The target is a helix-turn-helix (HTH cro/C1-type) domain protein from the Sinorhizobium/Ensifer group, a fold best known for binding DNA.

Target sequence: MSRGSLKDNTAETDIRIGQRIRHFRQAQGLSQTDLASAVGVTFQQMQKYEKGTNRVSTSALILICKTLGITPNDVIGQFFEQEPASAASRLVEESAALKSTLAEIRRRIAA

The binder is a nanobody, a single antibody domain that makes contact through three loops (CDR1, CDR2 and CDR3) and, here, part of its framework. Residues are numbered sequentially along each chain.

Starting binder sequence: QVQLQESGGGLVQAGGSLRLSCAASGSTSGIIRWGWYRQAPGKQREFVAISVDDFIQYAGSVKGRFTISRDNAKNTVYLQMNSLEPEDTAVYYCNVVQGRVGYWGQGTQVTVSA

Structure prediction before any mutation:
């Protein structure tokens, strides 16, 4: 395995991207097969995307995001949250939205 | 909380048509994706169609024969299925996403006889 290649330099990024895709897929109650078929790839390809062992092209990411009804920022925004004031404001807003969603889910489960 | 009810399934001869409906009830504001999946006996569930904002996508096997549409006022998605083939026989499931969380219906049976 060569050091300094693009693959090596982006390996951790690919893993974290895959983890975000898996997160949203699971939250939607979709199996890897469900998502794979909607995107037009095999189950094995989707599994590799989620593990980060196969890189997701920009065009594949767009299609995955549209299929899941999320934005690319939901997946890759984590890599750009270094600006203190602006990032903090977005985190507060996003946290409030997530708390509201969780409260709705909890009300549904408790009923 | 979102409850989904599919309807419109049934028995139809090959070449026929059916229109499936999936009505959402309960706390339905913020539904952003409507989808149809199907599962034939002994097979894995497969994608049929999705509608997200202006984005619509179909499985290759149904493109040109099936049309997804929705009525936001009624919180209902439809699947118009034309030129049905025996291979379309399956339980059809509605799936929606609200607040990035997915919900599934109980399914409606579609049977296409030769």
């Amino acid at each position: 395995m060569s050091r300094g290649s693009l693959k090596d330099n982006t390996a951790e990024t690919d893993i974290r991207i895959g983890q975000r895709i898996r997160h949203f897929r699971q939250a939607q109650g979709l199996s890897q097969t469900d998502l794979a078929s909607a995107v037009g790839v095999t189950f094995q390809q989707m599994q590799k995307y989620e593990k980060g062992t196969n890189r997701v092209s920009t065009s594949a990411l767009i299609l995955i995001c549209k299929t899941l009804g999320i934005t690319p920022n939901d997946v890759i925004g984590q890599f750009f949250e270094q600006e203190p004031a602006s990032a903090a404001s977005r985190l507060v807003e996003e946290s409030a939205a997530l708390k509201s969603t969780l409260a709705e889910i909890r009300r549904r489960i408790a009923a | 909380q979102v409850q989904l009810q599919e309807s419109g399934g049934g028995l139809v001869q090959a070449g026929g048509s059916l229109r499936l409906s999936c009505a959402a009830s309960g706390s339905t504001s913020g539904i952003i994706r409507w989808g149809w999946y199907r599962q034939a006996p002994g097979k894995q569930r497969e994608f049929v169609a999705i509608s997200v904002d202006d984005f619509i996508q179909y499985a290759g096997s149904v493109k040109g024969r099936f049309t997804i549409s929705r009525d936001n006022a009624k919180n209902t998605v439809y699947l118009q299925m034309n030129s049905l083939e025996p291979e379309d026989t399956a339980v059809y499931y509605c799936n929606v996403v609200q607040g990035r969380v997915g919900y599934w219906g109980q399914g409606t049976q579609v049977t296409v006889s030769a």

The site combines helix residues with the loops between them. It offers greasy surface (F24, L30, L63), charged groups (D34, K66, D74) and tight spots around G29 and G69, where backbone is exposed. In the starting design, binder R45 pairs with target D34, and R100 in CDR3 pairs with D74. CDR2 lies over L63, K66 and T67.

Every effect on binding described here is a prediction read from modeled structures; nothing was measured. Each candidate is compared with the reference, meaning the best design so far, which at first is the starting design.

## Candidate 1: R33Y and F55W

These swaps, in CDR1 and CDR2, left predicted affinity about level, so the reference stayed. R33 had hydrogen-bonded to target Q28 and to the backbone of T67. Y33 kept the T67 bond, lost Q28, and packed against T67, L68 and G69. W55 covered L63 and K66 just as F55 had. The new aromatic contact may roughly have offset the lost polar one.

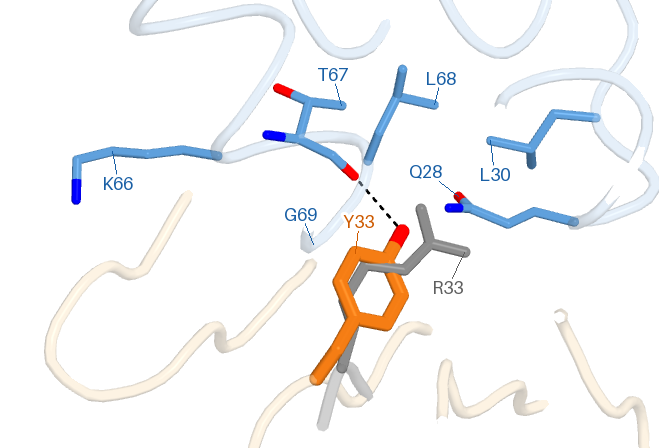
R33Y near target Q28, T67 and G69, with the old side chain gray, the new one orange and the target's residues blue. Here and below, any dashes link polar atoms that lie close in one sampled model; a bond that most other predictions lack is treated as absent in the text.

## Candidate 2: F55W and G99N

F55W returned, now with a CDR3 swap, and the pair was predicted to be tolerated: no real gain or loss, and no change of reference. W55 again rested on target L63 and K66. Position 99 had no steady contact with the target either as glycine or as asparagine. With one aromatic ring replacing another on the same surface, a small effect is unsurprising.

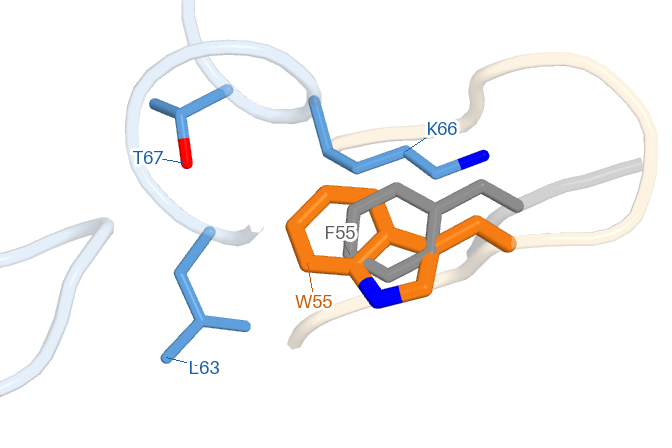
F55W beside target L63, K66 and T67.

## Candidate 3: I50S, F55Q, Q57K and R100M

This set ranked far worse, and the reference was kept. Three of the swaps are in CDR2, where I50 had packed on target T67, F55 on L63 and K66, and Q57 had hydrogen-bonded to the backbone of A38. In CDR3, R100 had touched F24 and paired with D74. The variant could not be placed reliably on the target, so its new contacts can't be read. Methionine has no charge to offer D74, which may have contributed, but four swaps came together and none can be singled out.

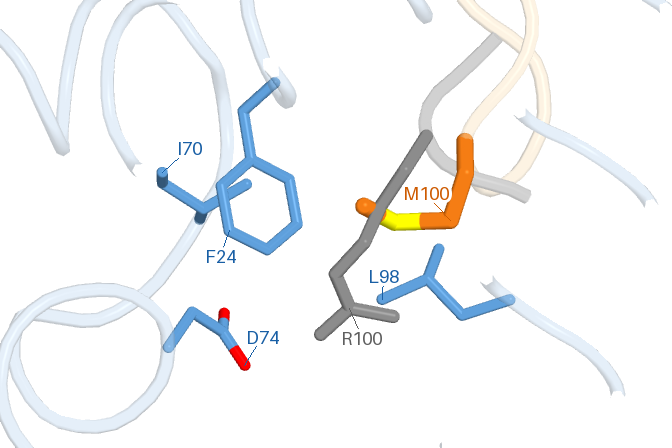
R100M near target F24 and D74.

## Candidate 4: I50L, V52Y, F55W and V101L

Here the predicted gain was large, and this design became the reference. The clearest change was at position 52 in CDR2. V52 had made only slight contact with target K66 and G69, whereas Y52 packed on both and its side chain hydrogen-bonded to the backbone of I70. W55 added I62 to its contacts with L63 and K66. L50 still packed on T67, and L101 in CDR3 still made only light contact with A27 and Q28. Tyrosine's larger ring and its hydroxyl probably helped, though the four swaps were not separated.

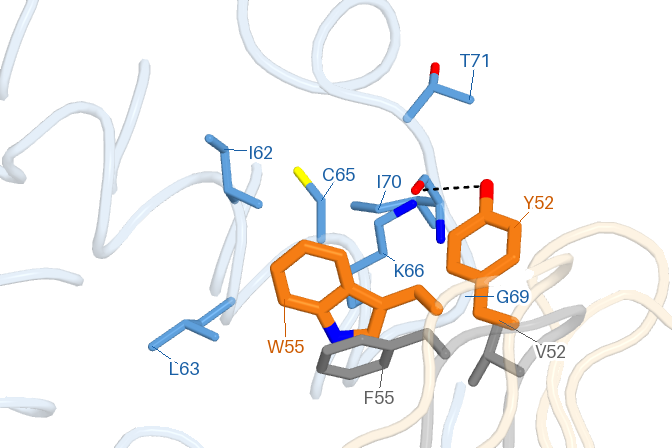
V52Y and F55W near target L63, K66, G69 and I70.

## Candidate 5: L50F

Changing this one CDR2 residue made almost no difference to the predicted ranking, so the reference carried on unchanged. L50 had packed on target T67; the larger F50 reached L63 and K66 as well. Meanwhile, Q57 lost its hydrogen bond to the backbone of A38. The extra greasy contact may simply have been paid for by that loss.

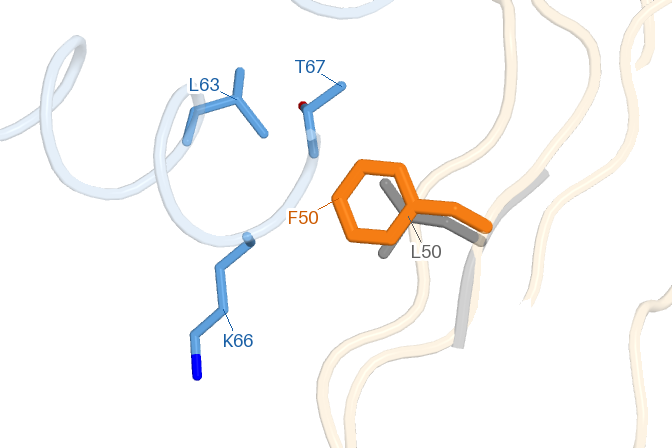
L50F near target L63, K66 and T67.

## Candidate 6: R33Y

Tested alone on the newer reference, this CDR1 swap ranked better and was carried forward. Y33 did much what R33 had done, hydrogen-bonding to the backbone of target T67 and packing on T67 and G69. Elsewhere, the backbone of binder G102 gained a hydrogen bond to Q28, while I32 lost its packing on G69. These contacts barely explain the gain. At most, they suggest that an uncharged aromatic ring suits this patch at least as well as arginine.

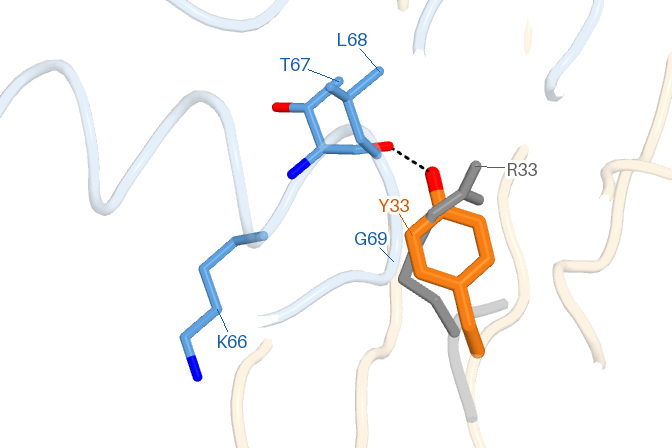
R33Y near target T67, L68 and G69.

## Candidate 7: Y33W, L50I, Y52S and G102M

The predicted effect was strongly negative, leaving the reference in place. Y33 had engaged target T67 and G69, L50 had packed on T67, and Y52 had covered K66, G69 and I70. In CDR3, the backbone of G102 had bonded to the backbone of A27 and to Q28. No trustworthy arrangement of the new interface emerged. Serine is too small to replace tyrosine's ring, a plausible part of the loss, but the swaps can't be told apart.

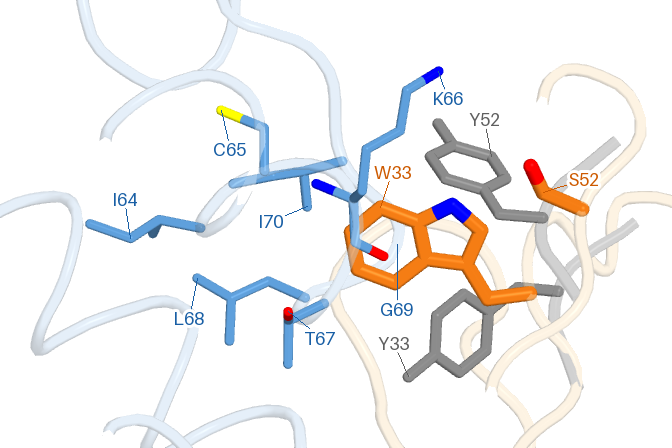
Y33W and Y52S laid onto the earlier design's pose, near target K66, T67 and G69.

## Candidate 8: L50I, Y52V, W55F and L101V

This combination was predicted to be very damaging and was not adopted. Unlike the previous candidate, it still gave a readable interface. I50 held on to target T67, and F55 to L63 and K66. V101 kept only a faint contact with A27. V52, however, lost the packing on I70 and the hydrogen bond to its backbone, and merely grazed K66 and G69. That makes the loss of the tyrosine a likely contributor, though not a proven one.

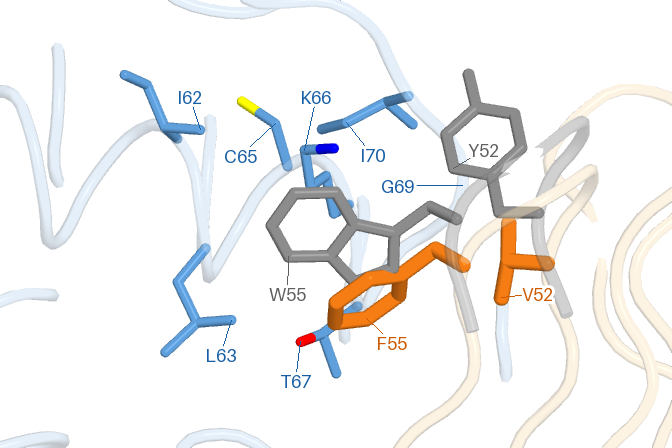
Y52V and W55F near target L63, K66, G69 and I70.

## Candidate 9: Y33W, L50V, Y52P and G102D

Predicted affinity fell sharply, and the reference stood. The same four positions had supplied contacts to target T67, G69, K66, I70, A27 and Q28. Once more, the model gave no dependable placement from which to read replacements. Proline has neither the aromatic ring nor the hydroxyl that Y52 had used, which may be one cause among several.

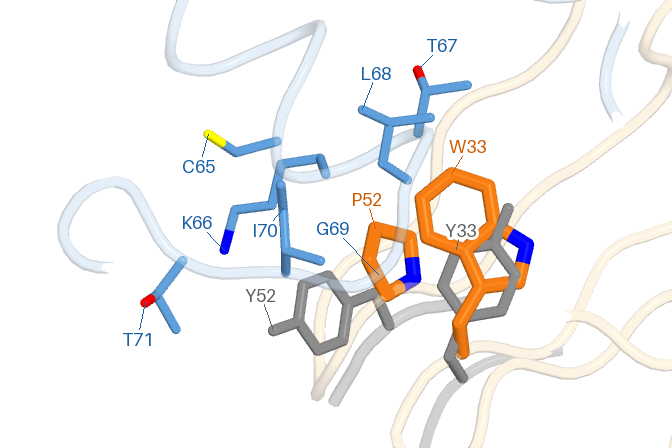
Y33W and Y52P laid onto the earlier design's pose, near target K66, T67, G69 and I70.

## Candidate 10: Y52V

On its own, this CDR2 swap ranked far worse, so the reference kept Y52. The tyrosine had packed on target K66, G69 and I70 and hydrogen-bonded to the backbone of I70; valine only brushed K66. V97 also lost its packing on G69, and G102 its bond to Q28. Valine is smaller and has no hydroxyl, so it can't supply the same contacts. Because nothing else was changed, this is direct predicted evidence that Y52 matters in this design.

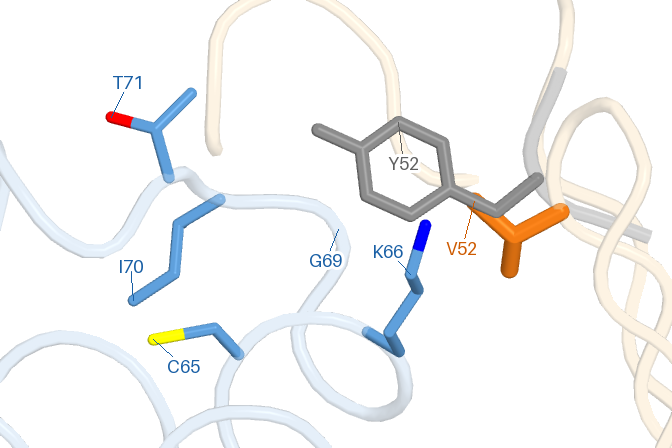
Y52V near target K66, G69 and I70.

## Candidate 11: L50P and Q57N

This CDR2 pair brought a predicted gain and became the reference. The contacts give little reason for it. P50 lost L50's packing on target T67, and Y33 lost its hydrogen bond to the backbone of T67 while still packing there. N57, shorter than Q57 but also an amide, kept the bond to the backbone of A38. Which swap helped, or whether both did, is unresolved.

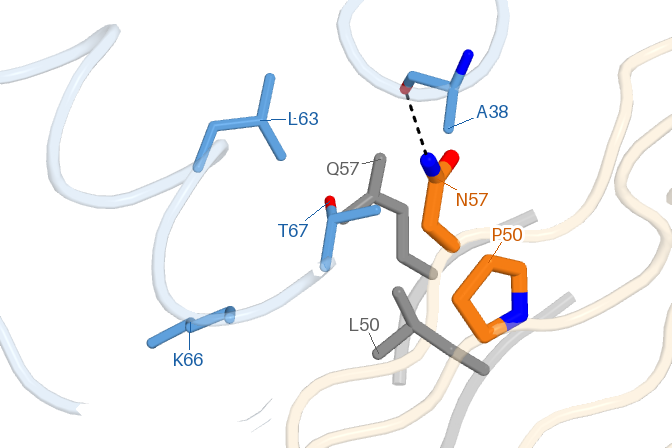
L50P and Q57N near target A38, L63, K66 and T67.

## Candidate 12: Y33E, W55S, R100V and G102S

The outcome was a large predicted loss, with no change of reference. Y33 had packed on target T67 and G69, W55 on L63 and K66, and R100 on F24 and D74 while also pairing with D74's charge. G102 had held the backbone of A27. The new interface could not be modeled with confidence. Valine cannot form the charge pair with D74, one probable weakness among four simultaneous swaps.

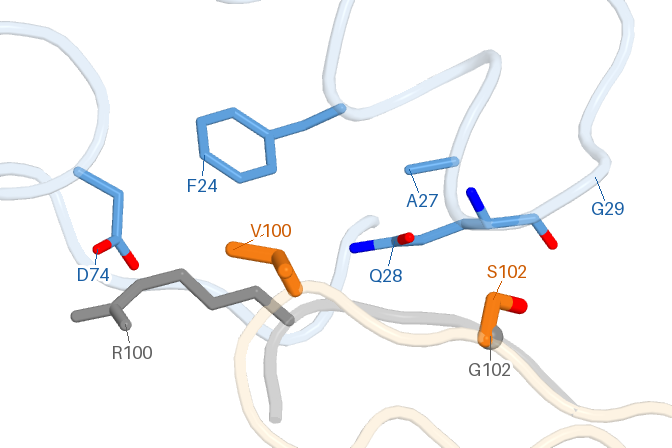
R100V and G102S laid onto the earlier design's pose, near target F24, A27 and D74.

## Candidate 13: N57E and G102I

The pair ranked far worse than the reference, which was retained. N57 had hydrogen-bonded to the backbone of target A38, and G102 had made a backbone-to-backbone bond with A27. Neither contact could be traced in the variant, whose placement was unreliable. Isoleucine adds bulk where glycine has no side chain, perhaps disturbing that close approach, but N57E may share the blame.

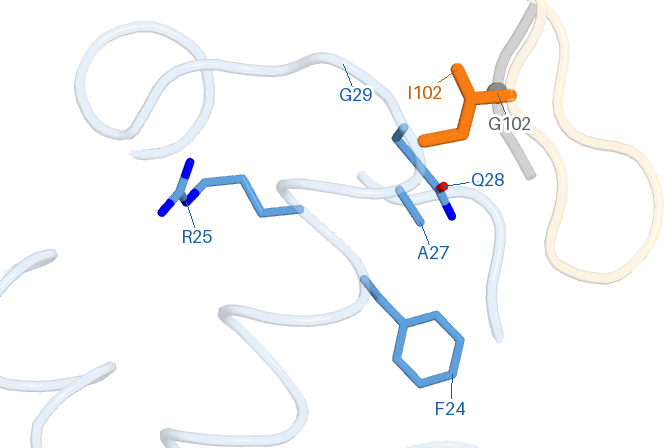
G102I laid onto the earlier design's pose, near target A27 and Q28.

## Candidate 14: W55F, N57S, R100E and L101P

This group was predicted to be severely damaging, and the reference was unchanged. It altered W55's packing on target L63 and K66, N57's bond to A38, R100's contacts with F24 and D74, and L101's packing on A27. The modeled binder no longer settled in a believable position. R100E puts a negative charge where a positive one had paired with negative D74, so repulsion is a reasonable suspicion, though not an isolated cause.

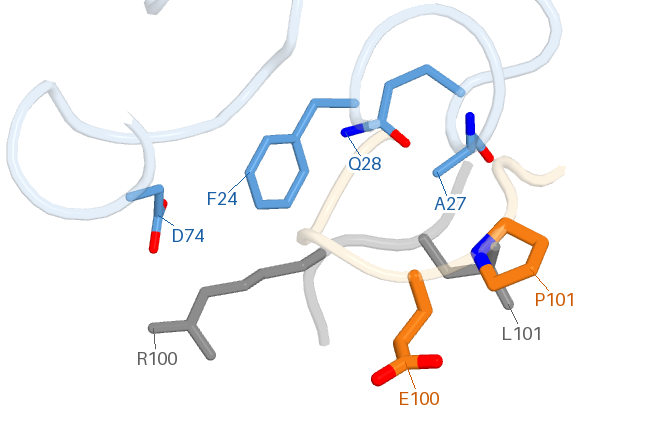
R100E and L101P laid onto the earlier design's pose, near target F24, A27 and D74.

## Candidate 15: R100A and L101F

Both CDR3 swaps together gave a much lower predicted affinity, and the reference held. R100 had packed on target F24 and D74 and paired with D74; L101 had packed on A27. The variant's interface was too uncertain to interpret. Alanine lacks both the length and the charge of arginine, which fits a loss here, but L101F was not tested separately.

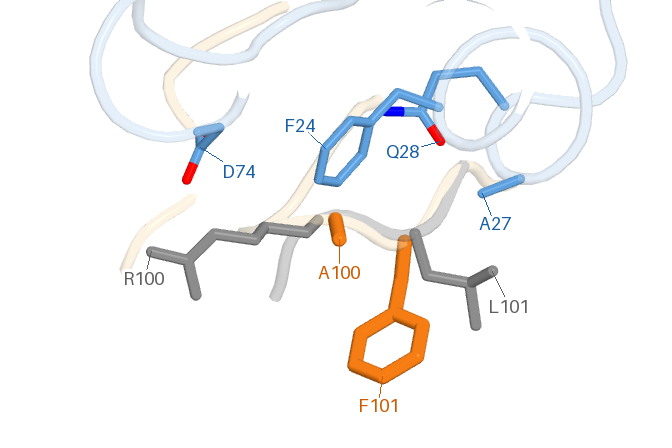
R100A and L101F laid onto the earlier design's pose, near target F24, A27 and D74.

## Candidate 16: Y33V, Y52V, L101R and G102S

This candidate also ranked far worse and did not replace the reference. Y33 had packed on target T67 and G69, Y52 on K66 and G69, and L101 on A27, while G102 had bonded to A27's backbone. No secure set of new contacts was available. Y52V had already been strongly unfavorable alone, so it may account for much of the loss; the other swaps' shares are unknown.

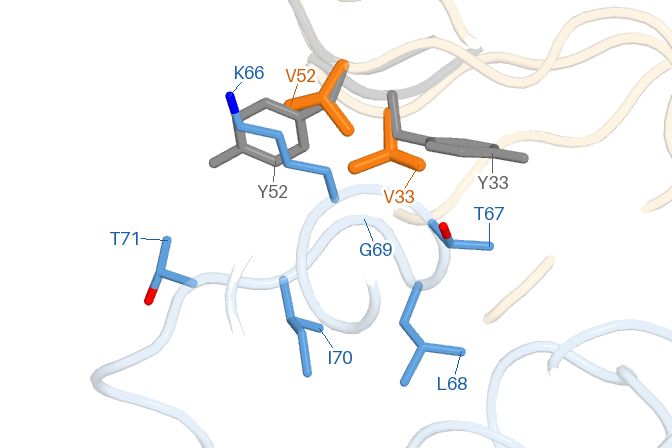
Y33V and Y52V laid onto the earlier design's pose, near target K66, T67, G69 and I70.

## The best design and what this target wants

The best design overall was candidate 11, with a far higher predicted affinity than the starting binder. It carries R33Y, I50P, V52Y, F55W, Q57N and V101L.

Final binder sequence: QVQLQESGGGLVQAGGSLRLSCAASGSTSGIIYWGWYRQAPGKQREFVAPSYDDWINYAGSVKGRFTISRDNAKNTVYLQMNSLEPEDTAVYYCNVVQGRLGYWGQGTQVTVSA

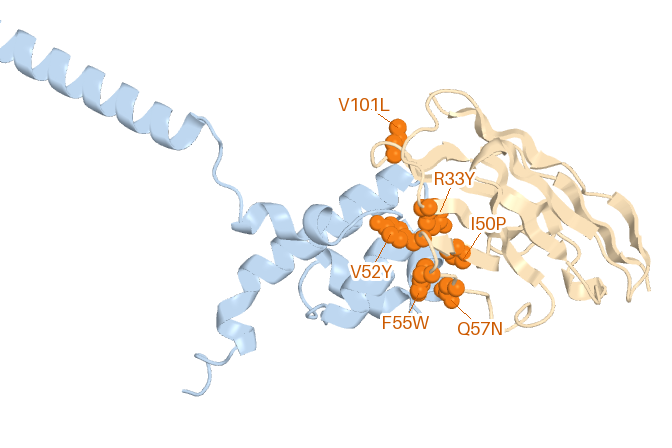
The whole final complex, with the target pale blue, the binder pale orange and the side chains that differ from the start shown as orange spheres.

The firmest lesson concerns binder position 52: the predictions favor tyrosine, whose ring covers target K66 and G69, and valine there should be avoided. At 33, tyrosine beat arginine when tested alone on the improved design. Tryptophan, glutamate and valine appeared there only in failed combinations.

Position 55 favors a broad aromatic side chain over L63 and K66. Tryptophan and phenylalanine made similar contacts, and their ranking was never isolated. At 57, a short amide that reaches the backbone of A38 is a sensible choice, although asparagine's own contribution is unknown. Position 50 is more puzzling: proline arrived with a gain despite losing contact, while phenylalanine was neutral.

In CDR3, the predictions favor keeping R100 opposite D74 and F24, and G102 close to the backbone of A27. Every set that replaced either one ranked far worse, but always alongside other swaps. L101 packs on A27, with its importance similarly unresolved. The framework contacts, including R45 with D34, Y37 and W104 with L30, and F47 with S37 and A38, were never altered, so keeping them is prudent rather than proven.

Overall, the predictions favor aromatic cover over K66 and G69, positive charge facing D34 and D74, and little bulk beside A27.